# Side chains at a nanobody interface with a DUF7768 protein

The target is a DUF7768 domain-containing protein from Clostridia: MMTGLVYIASPYAGDVEANLTFAGQAGRYCMMQGGIPVIPHMMYPAFLDDTDPAQRGLGIEMGLRLMEVCDCVWICGEHISAGMKQELAFANGIGKEVRFVGRDEITASVNERQEMLIRMEIG

The starting binder is a nanobody (VHH): ELQLVESGGGLVQAGGSLTVSCAASGSTSGIIQSGWSRQAPGKERELVAEIFRGGTIDYADTVKGRFTISRDNAKNTLYLQMNSLKPEDTAMYYCAAYYKSKRINRILEYWGQGTQVTVSG

Structure prediction before any mutation:
């Protein structure tokens, strides 16, 4: 039972492969907490060139439009990257609820809760 | 509550050096990253340098090799040492910190009021 849209803000630039893995883990954690994850930086690179600053900027702008319709924002990770600073500033400016969710919370809880959910569905 | 106060700005000749300081008061244990941004008249604010809790440091390309950010945890003070100053470094310099509030699980953004740095040619 998914009851709310959650905008997932997490690092993307830099080690993109590792950051996308973490974004997926954050999405999984969100689902385990009963939310519906919205993760634009996992979606937009499929059709935008993230090495082109104009296209990367467009992806950010489209993600902020999605944020407007989400119920809250999760700031995920240990460091607030440049892109996440834009997301945080926008969320605060429109009065969107913002929650910080740490990297360890996401990675550790996903492994434990995945086992518990599998057990509950089989039982 | 966190308060940030910058100081040390002033007038300096091109090629000179200046250090600006940012004193933090209040509860500082929640700071996860902090740094310096600057804004010249008629321009957008830009990040200059940033230091993270673990000690990692990032600089804007325009200041690499000339500016050094550092932190004195005993004094709760963030510094920016600016060497080889150019007229284009003229700006209001702002200190900012991102603070994780454990009680409400939120990230709060704090800014100082700024300190003016003017580099004359």
């Amino acid at each position: 039972m998914m009851t709310g849209l959650v905008y997932i803000a997490s690092p993307y630039a830099g080690d993109v492969e590792a950051n996308l893995t973490f974004a997926g883990q954050a999405g999984r954690y969100c689902m385990m907490q009963g939310g519906i994850p919205v993760i634009p930086h996992m979606m937009y690179p499929a059709f935008l060139d993230d090495t082109d600053p104009a296209q990367r900027g467009l992806g950010i702008e489209m993600g902020l439009r999605l944020m407007e319709v989400c119920d809250c924002v999760w700031i995920c990770g240990e460091h607030i990257s440049a892109g996440m600073k834009q997301e945080l500033a926008f969320a605060n400016g429109i009065g969107k609820e913002v929650r910080f969710v740490g990297r360890d919370e996401i990675t550790a809880s996903v492994n434990e809760r995945q086992e518990m959910l599998i057990r509950m569905e089989i039982g | 509550e966190l308060q940030l106060v910058e100081s040390g700005g002033g007038l300096v000749q091109a090629g000179g050096s200046l250090t600006v300081s940012c004193a933090a008061s209040g509860s500082t244990s929640g700071i996860i990253q902090s740094g310096w941004s600057r804004q010249a008249p008629g321009k957008e604010r830009e990040l200059v340098a940033e230091i993270f809790r673990g000690g990692t440091i990032d600089y804007a390309d325009t200041v690499k090799g000339r500016f050094t950010i550092s932190r004195d945890n005993a004094k709760n003070t963030l510094y920016l040492q600016m060497n080889s100053l150019k007229p284009e470094d003229t700006a209001m310099y702002y200190c900012a910190a991102y603070y994780k509030s454990k009680r409400i699980n939120r990230i709060l953004e704090y800014w100082g009021q700024g300190t003016q740095v003017t580099v004359s040619g």

The site on the target combines loop residues (E78, H79, I80, K96 and E97), helix residues (K85, L88 and N92) and strand residues (I75, V98, R99 and F100), so hydrophobic side chains lie among charges of both signs. Numbering is sequential along each chain and follows no antibody scheme.

Structures and outcomes alike come from computer prediction, with no laboratory measurement behind them. Each step makes a change in one of the binder's three recognition loops, CDR1 to CDR3, and compares the variant with the current lead, the best design so far. The starting design has no reliably modelled position on the target, so its contacts cannot be assigned.

## The binder's CDR3 and CDR1

Step 1 makes Y98Q in CDR3, exchanging an aromatic ring for a smaller, flexible amide. The change is predicted to weaken affinity for the target, and Y98 stays. Neither version settles into a dependable pose, so contacts cannot explain the loss, though the ring may offer a packing surface that glutamine lacks.

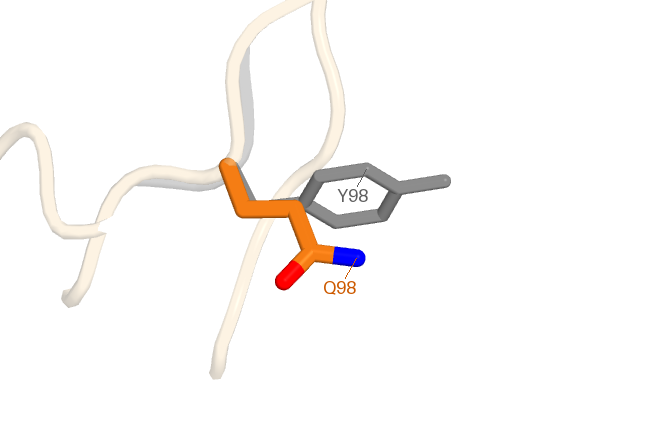
Y98Q, with the old binder laid onto the new pose, the old side chain gray and the new one orange; target residues, blue in these close-ups, are too distant to be drawn here. Only one of the repeated predictions is pictured each time, with dashes for its possible hydrogen bonds; the description keeps to bonds found in a majority of the models.

Step 2, R106K in CDR3, keeps a positive charge but trades the guanidinium group for an amine. Of the current lead and this variant, neither is predicted to be the better binder, so R106 is retained. The binding geometry remains uncertain, but the two long, basic side chains appear interchangeable.

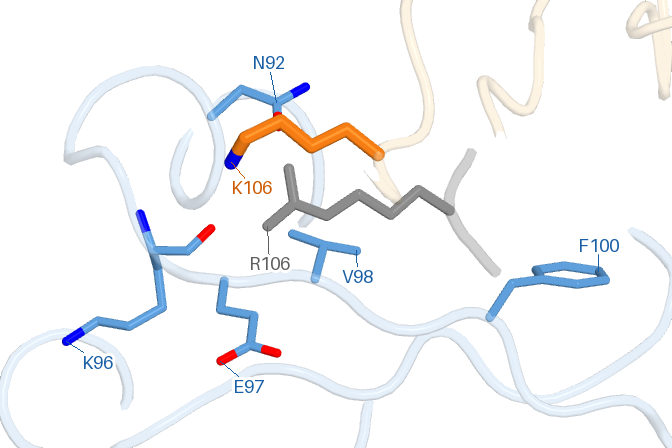
R106K with target residues N92, K96, E97, V98 and F100.

Step 3 turns to CDR1, where Q33V replaces a polar amide with a short, branched hydrocarbon. With Q33V, the design is expected to rank below the current lead as a binder. There is no trustworthy pose to inspect; lost reach and lost hydrogen bonding are both possible causes.

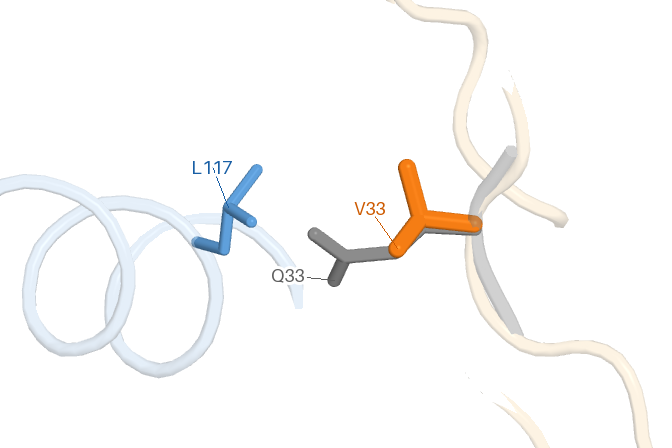
Q33V with target residue L117, the old binder laid onto the new pose.

Step 4 tries Q33M, a nonpolar side chain of about glutamine's length. It would seem that Q33M leaves predicted affinity lower, and Q33 stays. The placement is again unresolved, but together with the valine result this suggests that length alone cannot stand in for the amide.

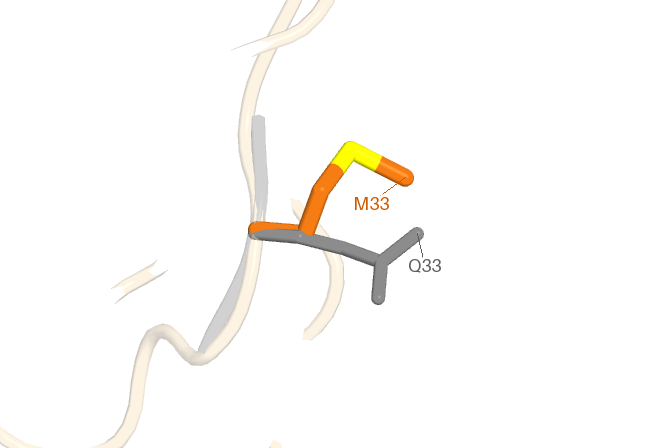
Q33M, the old binder laid onto the new pose, with no target residue near enough to draw.

Step 5 makes I32Y next door, putting a large aromatic side chain in place of an aliphatic one. This change lowers computed affinity, so I32 stays. No contacts can be read with confidence, although tyrosine may be too bulky or too polar for the position.

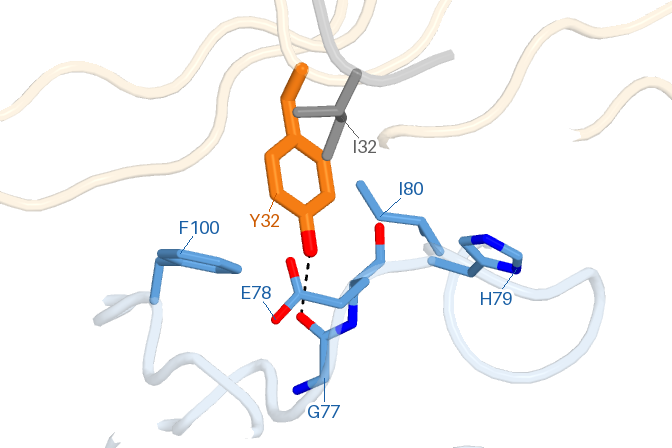
I32Y with target residues G77, E78, H79, I80 and F100.

Step 6 returns to CDR3 with R106F, replacing the basic side chain with a neutral ring. Of the two designs, the better predicted binder is the current lead. The variant has no well-defined pose, but since lysine is tolerated here, the loss of charge or flexibility is a plausible cause.

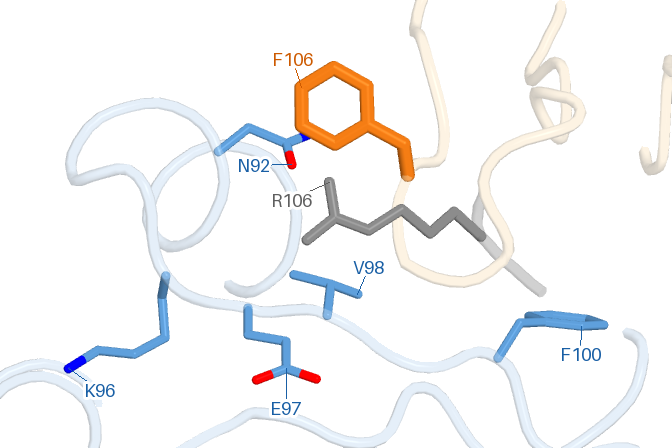
R106F with target residues N92, K96, E97, V98 and F100.

## The face formed by CDR2 and CDR1

Step 7 makes E50Y in CDR2, exchanging a carboxylate for a bulky phenol. With E50Y, the design likely ranks below the current lead in predicted binding. Its position on the target is uncertain, and the effects of added size and lost charge cannot be separated.

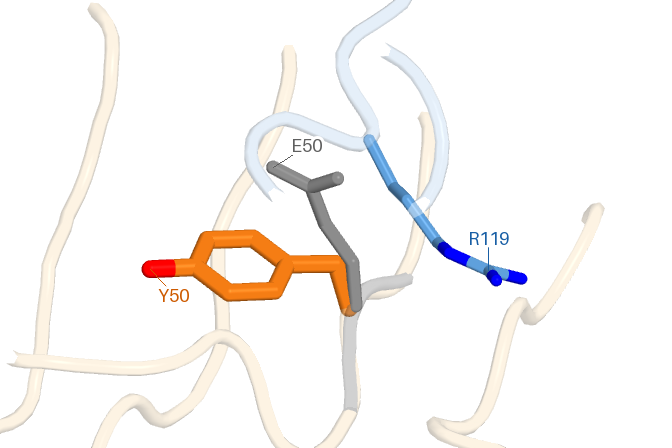
E50Y with target residue R119, the old binder laid onto the new pose.

Step 8, E50Q, removes the same charge while nearly preserving the side chain's shape. Modelled affinity appears to end up lower, and E50 stays. There are still no dependable contacts, but a loss from so close a substitute suggests that the negative charge itself matters.

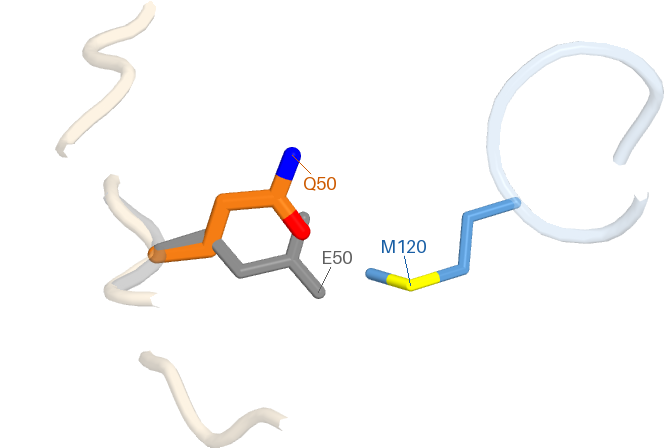
E50Q with target residue M120, the old binder laid onto the new pose.

Step 9 makes F52S, also in CDR2, replacing a large hydrophobic ring with a small hydroxyl-bearing side chain. The change is predicted to improve affinity, and the variant becomes the current lead. The binder now takes a well-defined pose, in which its S52 hydrogen bonds to the backbone of target E78. A reasonable inference is that phenylalanine fits poorly against this polar stretch of loop, whereas serine lets the surfaces meet.

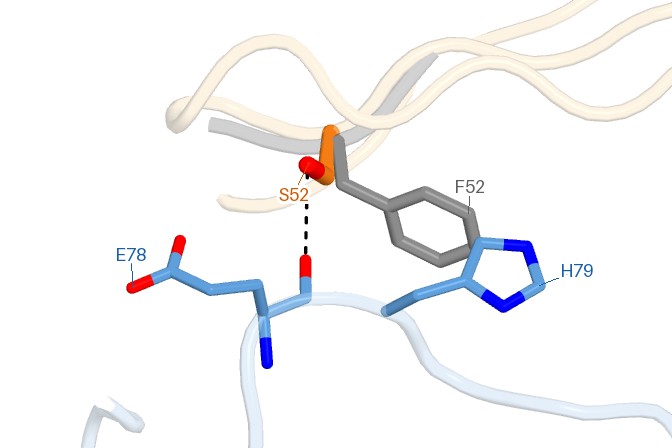
F52S with target residues E78 and H79, the old binder laid onto the new pose.

Step 10 makes Q33E in CDR1. In the current lead, Q33 rests against target I80 and hydrogen bonds to its backbone. Of the two designs, the current lead is by far the better predicted binder. The variant no longer docks convincingly. Glutamate has glutamine's shape but adds a charge and cannot ordinarily donate a hydrogen bond. Valine and methionine also lack a side-chain donor, so all three results point toward a need for the amide.

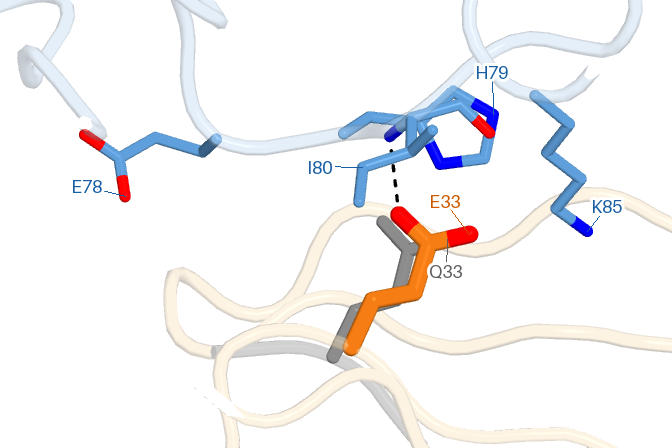
Q33E with target residues E78, H79, I80 and K85.

Step 11, I32L, moves the branch point of a CDR1 side chain that lies against target I80 and F100. With I32L, the design is expected to bind about as well as the current lead, which keeps I32. Leucine touches target F100 but loses I80. Elsewhere, binder Q33 takes over from E50 in hydrogen bonding to target H79, and binder N105 gains a hydrogen bond to target E97. The position seems to accept either aliphatic shape more readily than it does tyrosine.

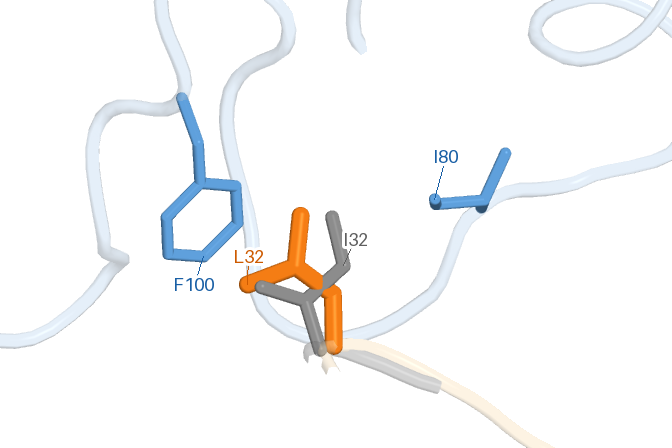
I32L with target residues I80 and F100.

## CDR3 beside target G95 to V98

Step 12 makes R106N, putting a short, neutral amide where arginine touches target G95 and hydrogen bonds to the backbones of G95 and K96. It would seem that the change leaves predicted affinity lower, so R106 stays. N106 makes a backbone-to-backbone hydrogen bond with target V98, while binder N105 loses that same bond and shifts from target E97 to R99. Contacts also shift around target H79 and F100. CDR3 may have slipped along the strand; with the lysine and phenylalanine results, this suggests that position 106 favors a long, basic residue.

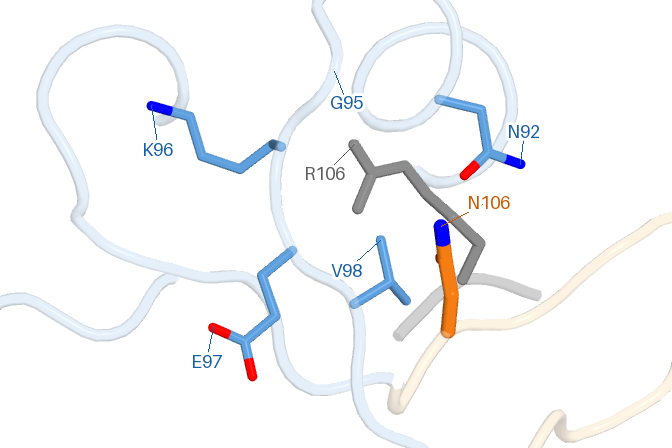
R106N with target residues N92, G95, K96, E97 and V98.

Step 13 makes N105R. The binder's asparagine sits against target E97 and shares a backbone hydrogen bond with target V98. The change raises computed affinity, and the current lead becomes F52S+N105R. Arginine preserves both interactions and adds a salt bridge to E97, while binder S52 comes into closer contact with target E78. The gain plausibly comes from setting a long, positive side chain beside an acidic one without disturbing the backbone pairing.

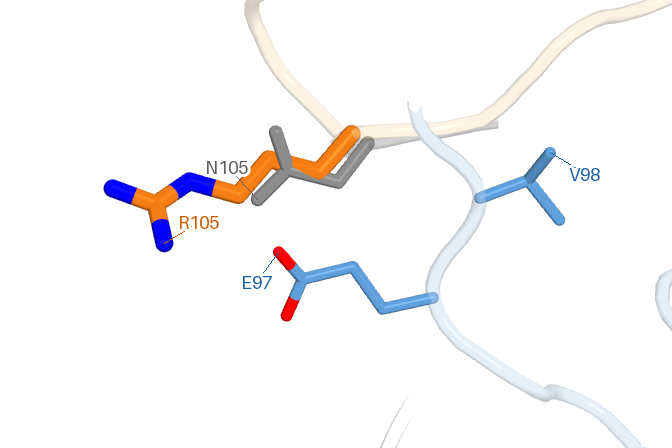
N105R with target residues E97 and V98.

Step 14, R105K, puts lysine in place of the arginine that bridges to target E97. Between the variant and the current lead, the predictions favor neither as a binder, and R105 is carried forward. Lysine keeps the contact with target E97 and the backbone bond to V98, but shows no salt bridge. That particular bridge therefore seems dispensable, and length or a nearby positive charge may be enough.

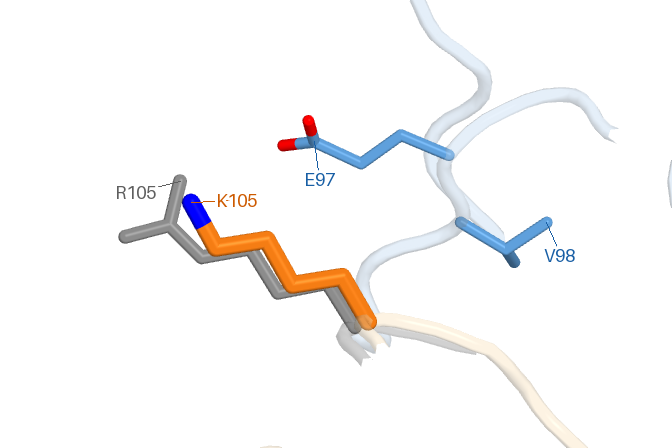
R105K with target residues E97 and V98.

## Across the target's helix, strands and E78 loop

Step 15 makes E50L in CDR2. The binder's glutamate touches and hydrogen bonds to target H79, and forms a salt bridge with target K85. With E50L, the design ranks far below the current lead in predicted binding. No reliable pose remains. Leucine can supply neither polar interaction, and since tyrosine and glutamine also fare worse than glutamate, the charge pairing with K85 probably helps to position the binder.

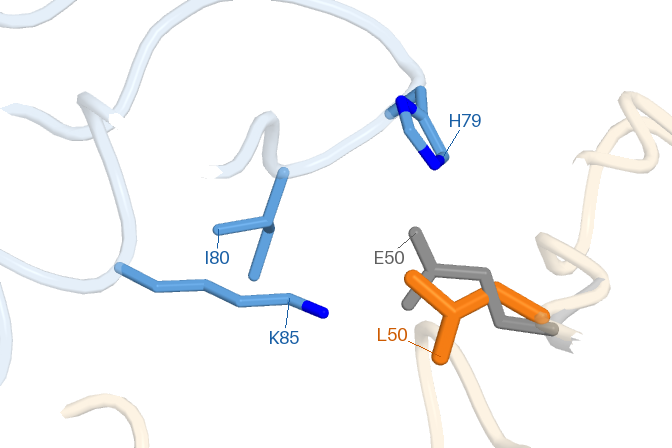
E50L with target residues H79, I80 and K85, the variant laid onto the earlier design's pose.

Step 16 makes I107L in CDR3. The isoleucine nestles among target I75, L88, V98 and F100, and its backbone hydrogen bonds to target N92. The change appears to leave modelled affinity much lower, so I107 stays. Leucine keeps these interactions except the one with F100, and binder S52 gains a hydrogen bond to the backbone of target E78. The hydrophobic cluster may need isoleucine's exact shape, although so modest a difference in contacts does not fully explain so large a drop.

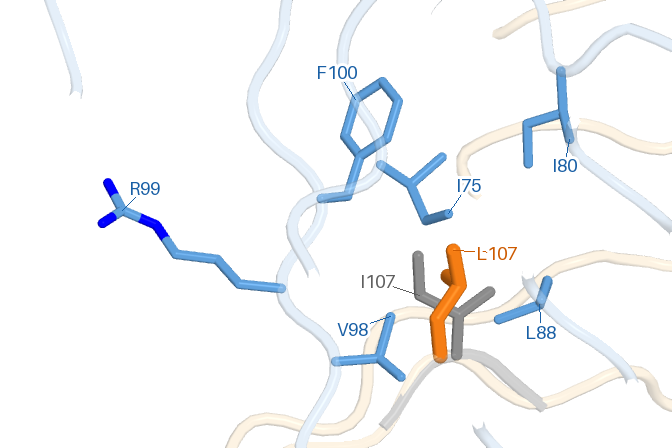
I107L with target residues I75, I80, L88, V98, R99 and F100.

Step 17, K100E, reverses the charge of a CDR3 residue that has no consistent contact with the target. The change is predicted to strengthen binding and joins the current lead. Binder E100 lies against target F100 and hydrogen bonds to its backbone. A carboxylate can accept a hydrogen bond from a backbone NH, as lysine cannot, which may explain the gain. Neighboring target R99 could also favor an acid, but no salt bridge to it is modelled.

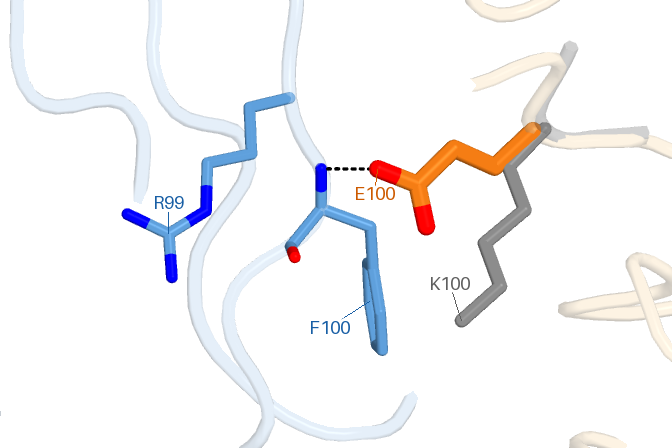
K100E with target residues R99 and F100.

Step 18 makes S52L in CDR2, where the serine now touches and hydrogen bonds to target E78. Of the two designs, the current lead is expected to bind better, and S52 stays. Leucine leans on target H79 instead, and binder R53 comes against target E78 and F100. Hydrogen bonds are lost between binder E50 and target H79, and between binder T56 and target E78. Both leucine and phenylalanine trail serine, suggesting that hydrophobic bulk here disrupts a polar network.

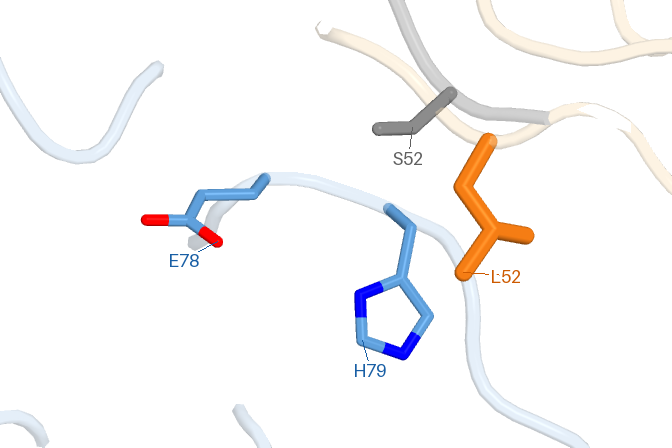
S52L with target residues E78 and H79.

## The whole interface

The best design overall is F52S+N105R+K100E, which ranks far above the start in predicted binding and has a confidently modelled interface.

Its sequence is: ELQLVESGGGLVQAGGSLTVSCAASGSTSGIIQSGWSRQAPGKERELVAEISRGGTIDYADTVKGRFTISRDNAKNTLYLQMNSLKPEDTAMYYCAAYYESKRIRRILEYWGQGTQVTVSG

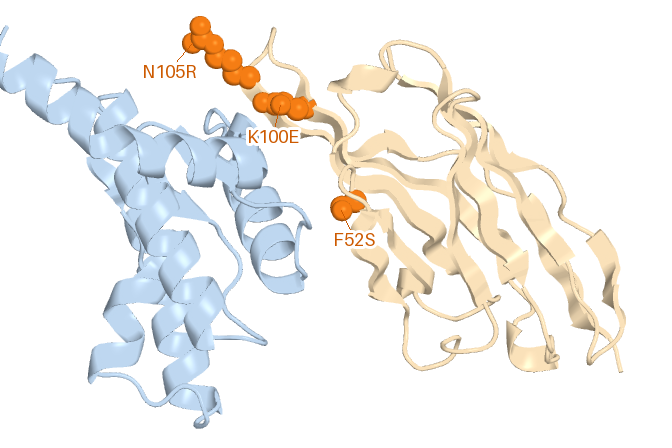
The final complex, with the target pale blue, the binder pale orange and the side chains that differ from the start as orange spheres.

The predictions favor a binder that covers the target's hydrophobic patch with closely fitting side chains. Binder I107 meets target I75, L88, V98 and F100, and even leucine is a poor substitute. Binder Y98 lies against target I80, K85 and L88, and is preferred to glutamine. Position 32, beside target I80 and F100, accepts isoleucine or leucine but fares worse with tyrosine.

Around target E78 to K85, the favored binder residues are polar: an amide at 33 for the backbone of I80, a carboxylate at 50 for H79 and K85, and a small serine at 52, which joins binder T56 in hydrogen bonding to E78. In CDR3, the predictions favor glutamate at 100 for the backbone of target F100, and long, basic side chains at 105 and 106. In the final model, binder R105 pairs with target E97 and the backbone of V98, while binder R106 hydrogen bonds to target N92.

The changes to avoid, by these predictions, are hydrophobic bulk at 52, loss of the basic side chain at 106 and, above all, loss of the amide at 33, the acid at 50 or the isoleucine at 107.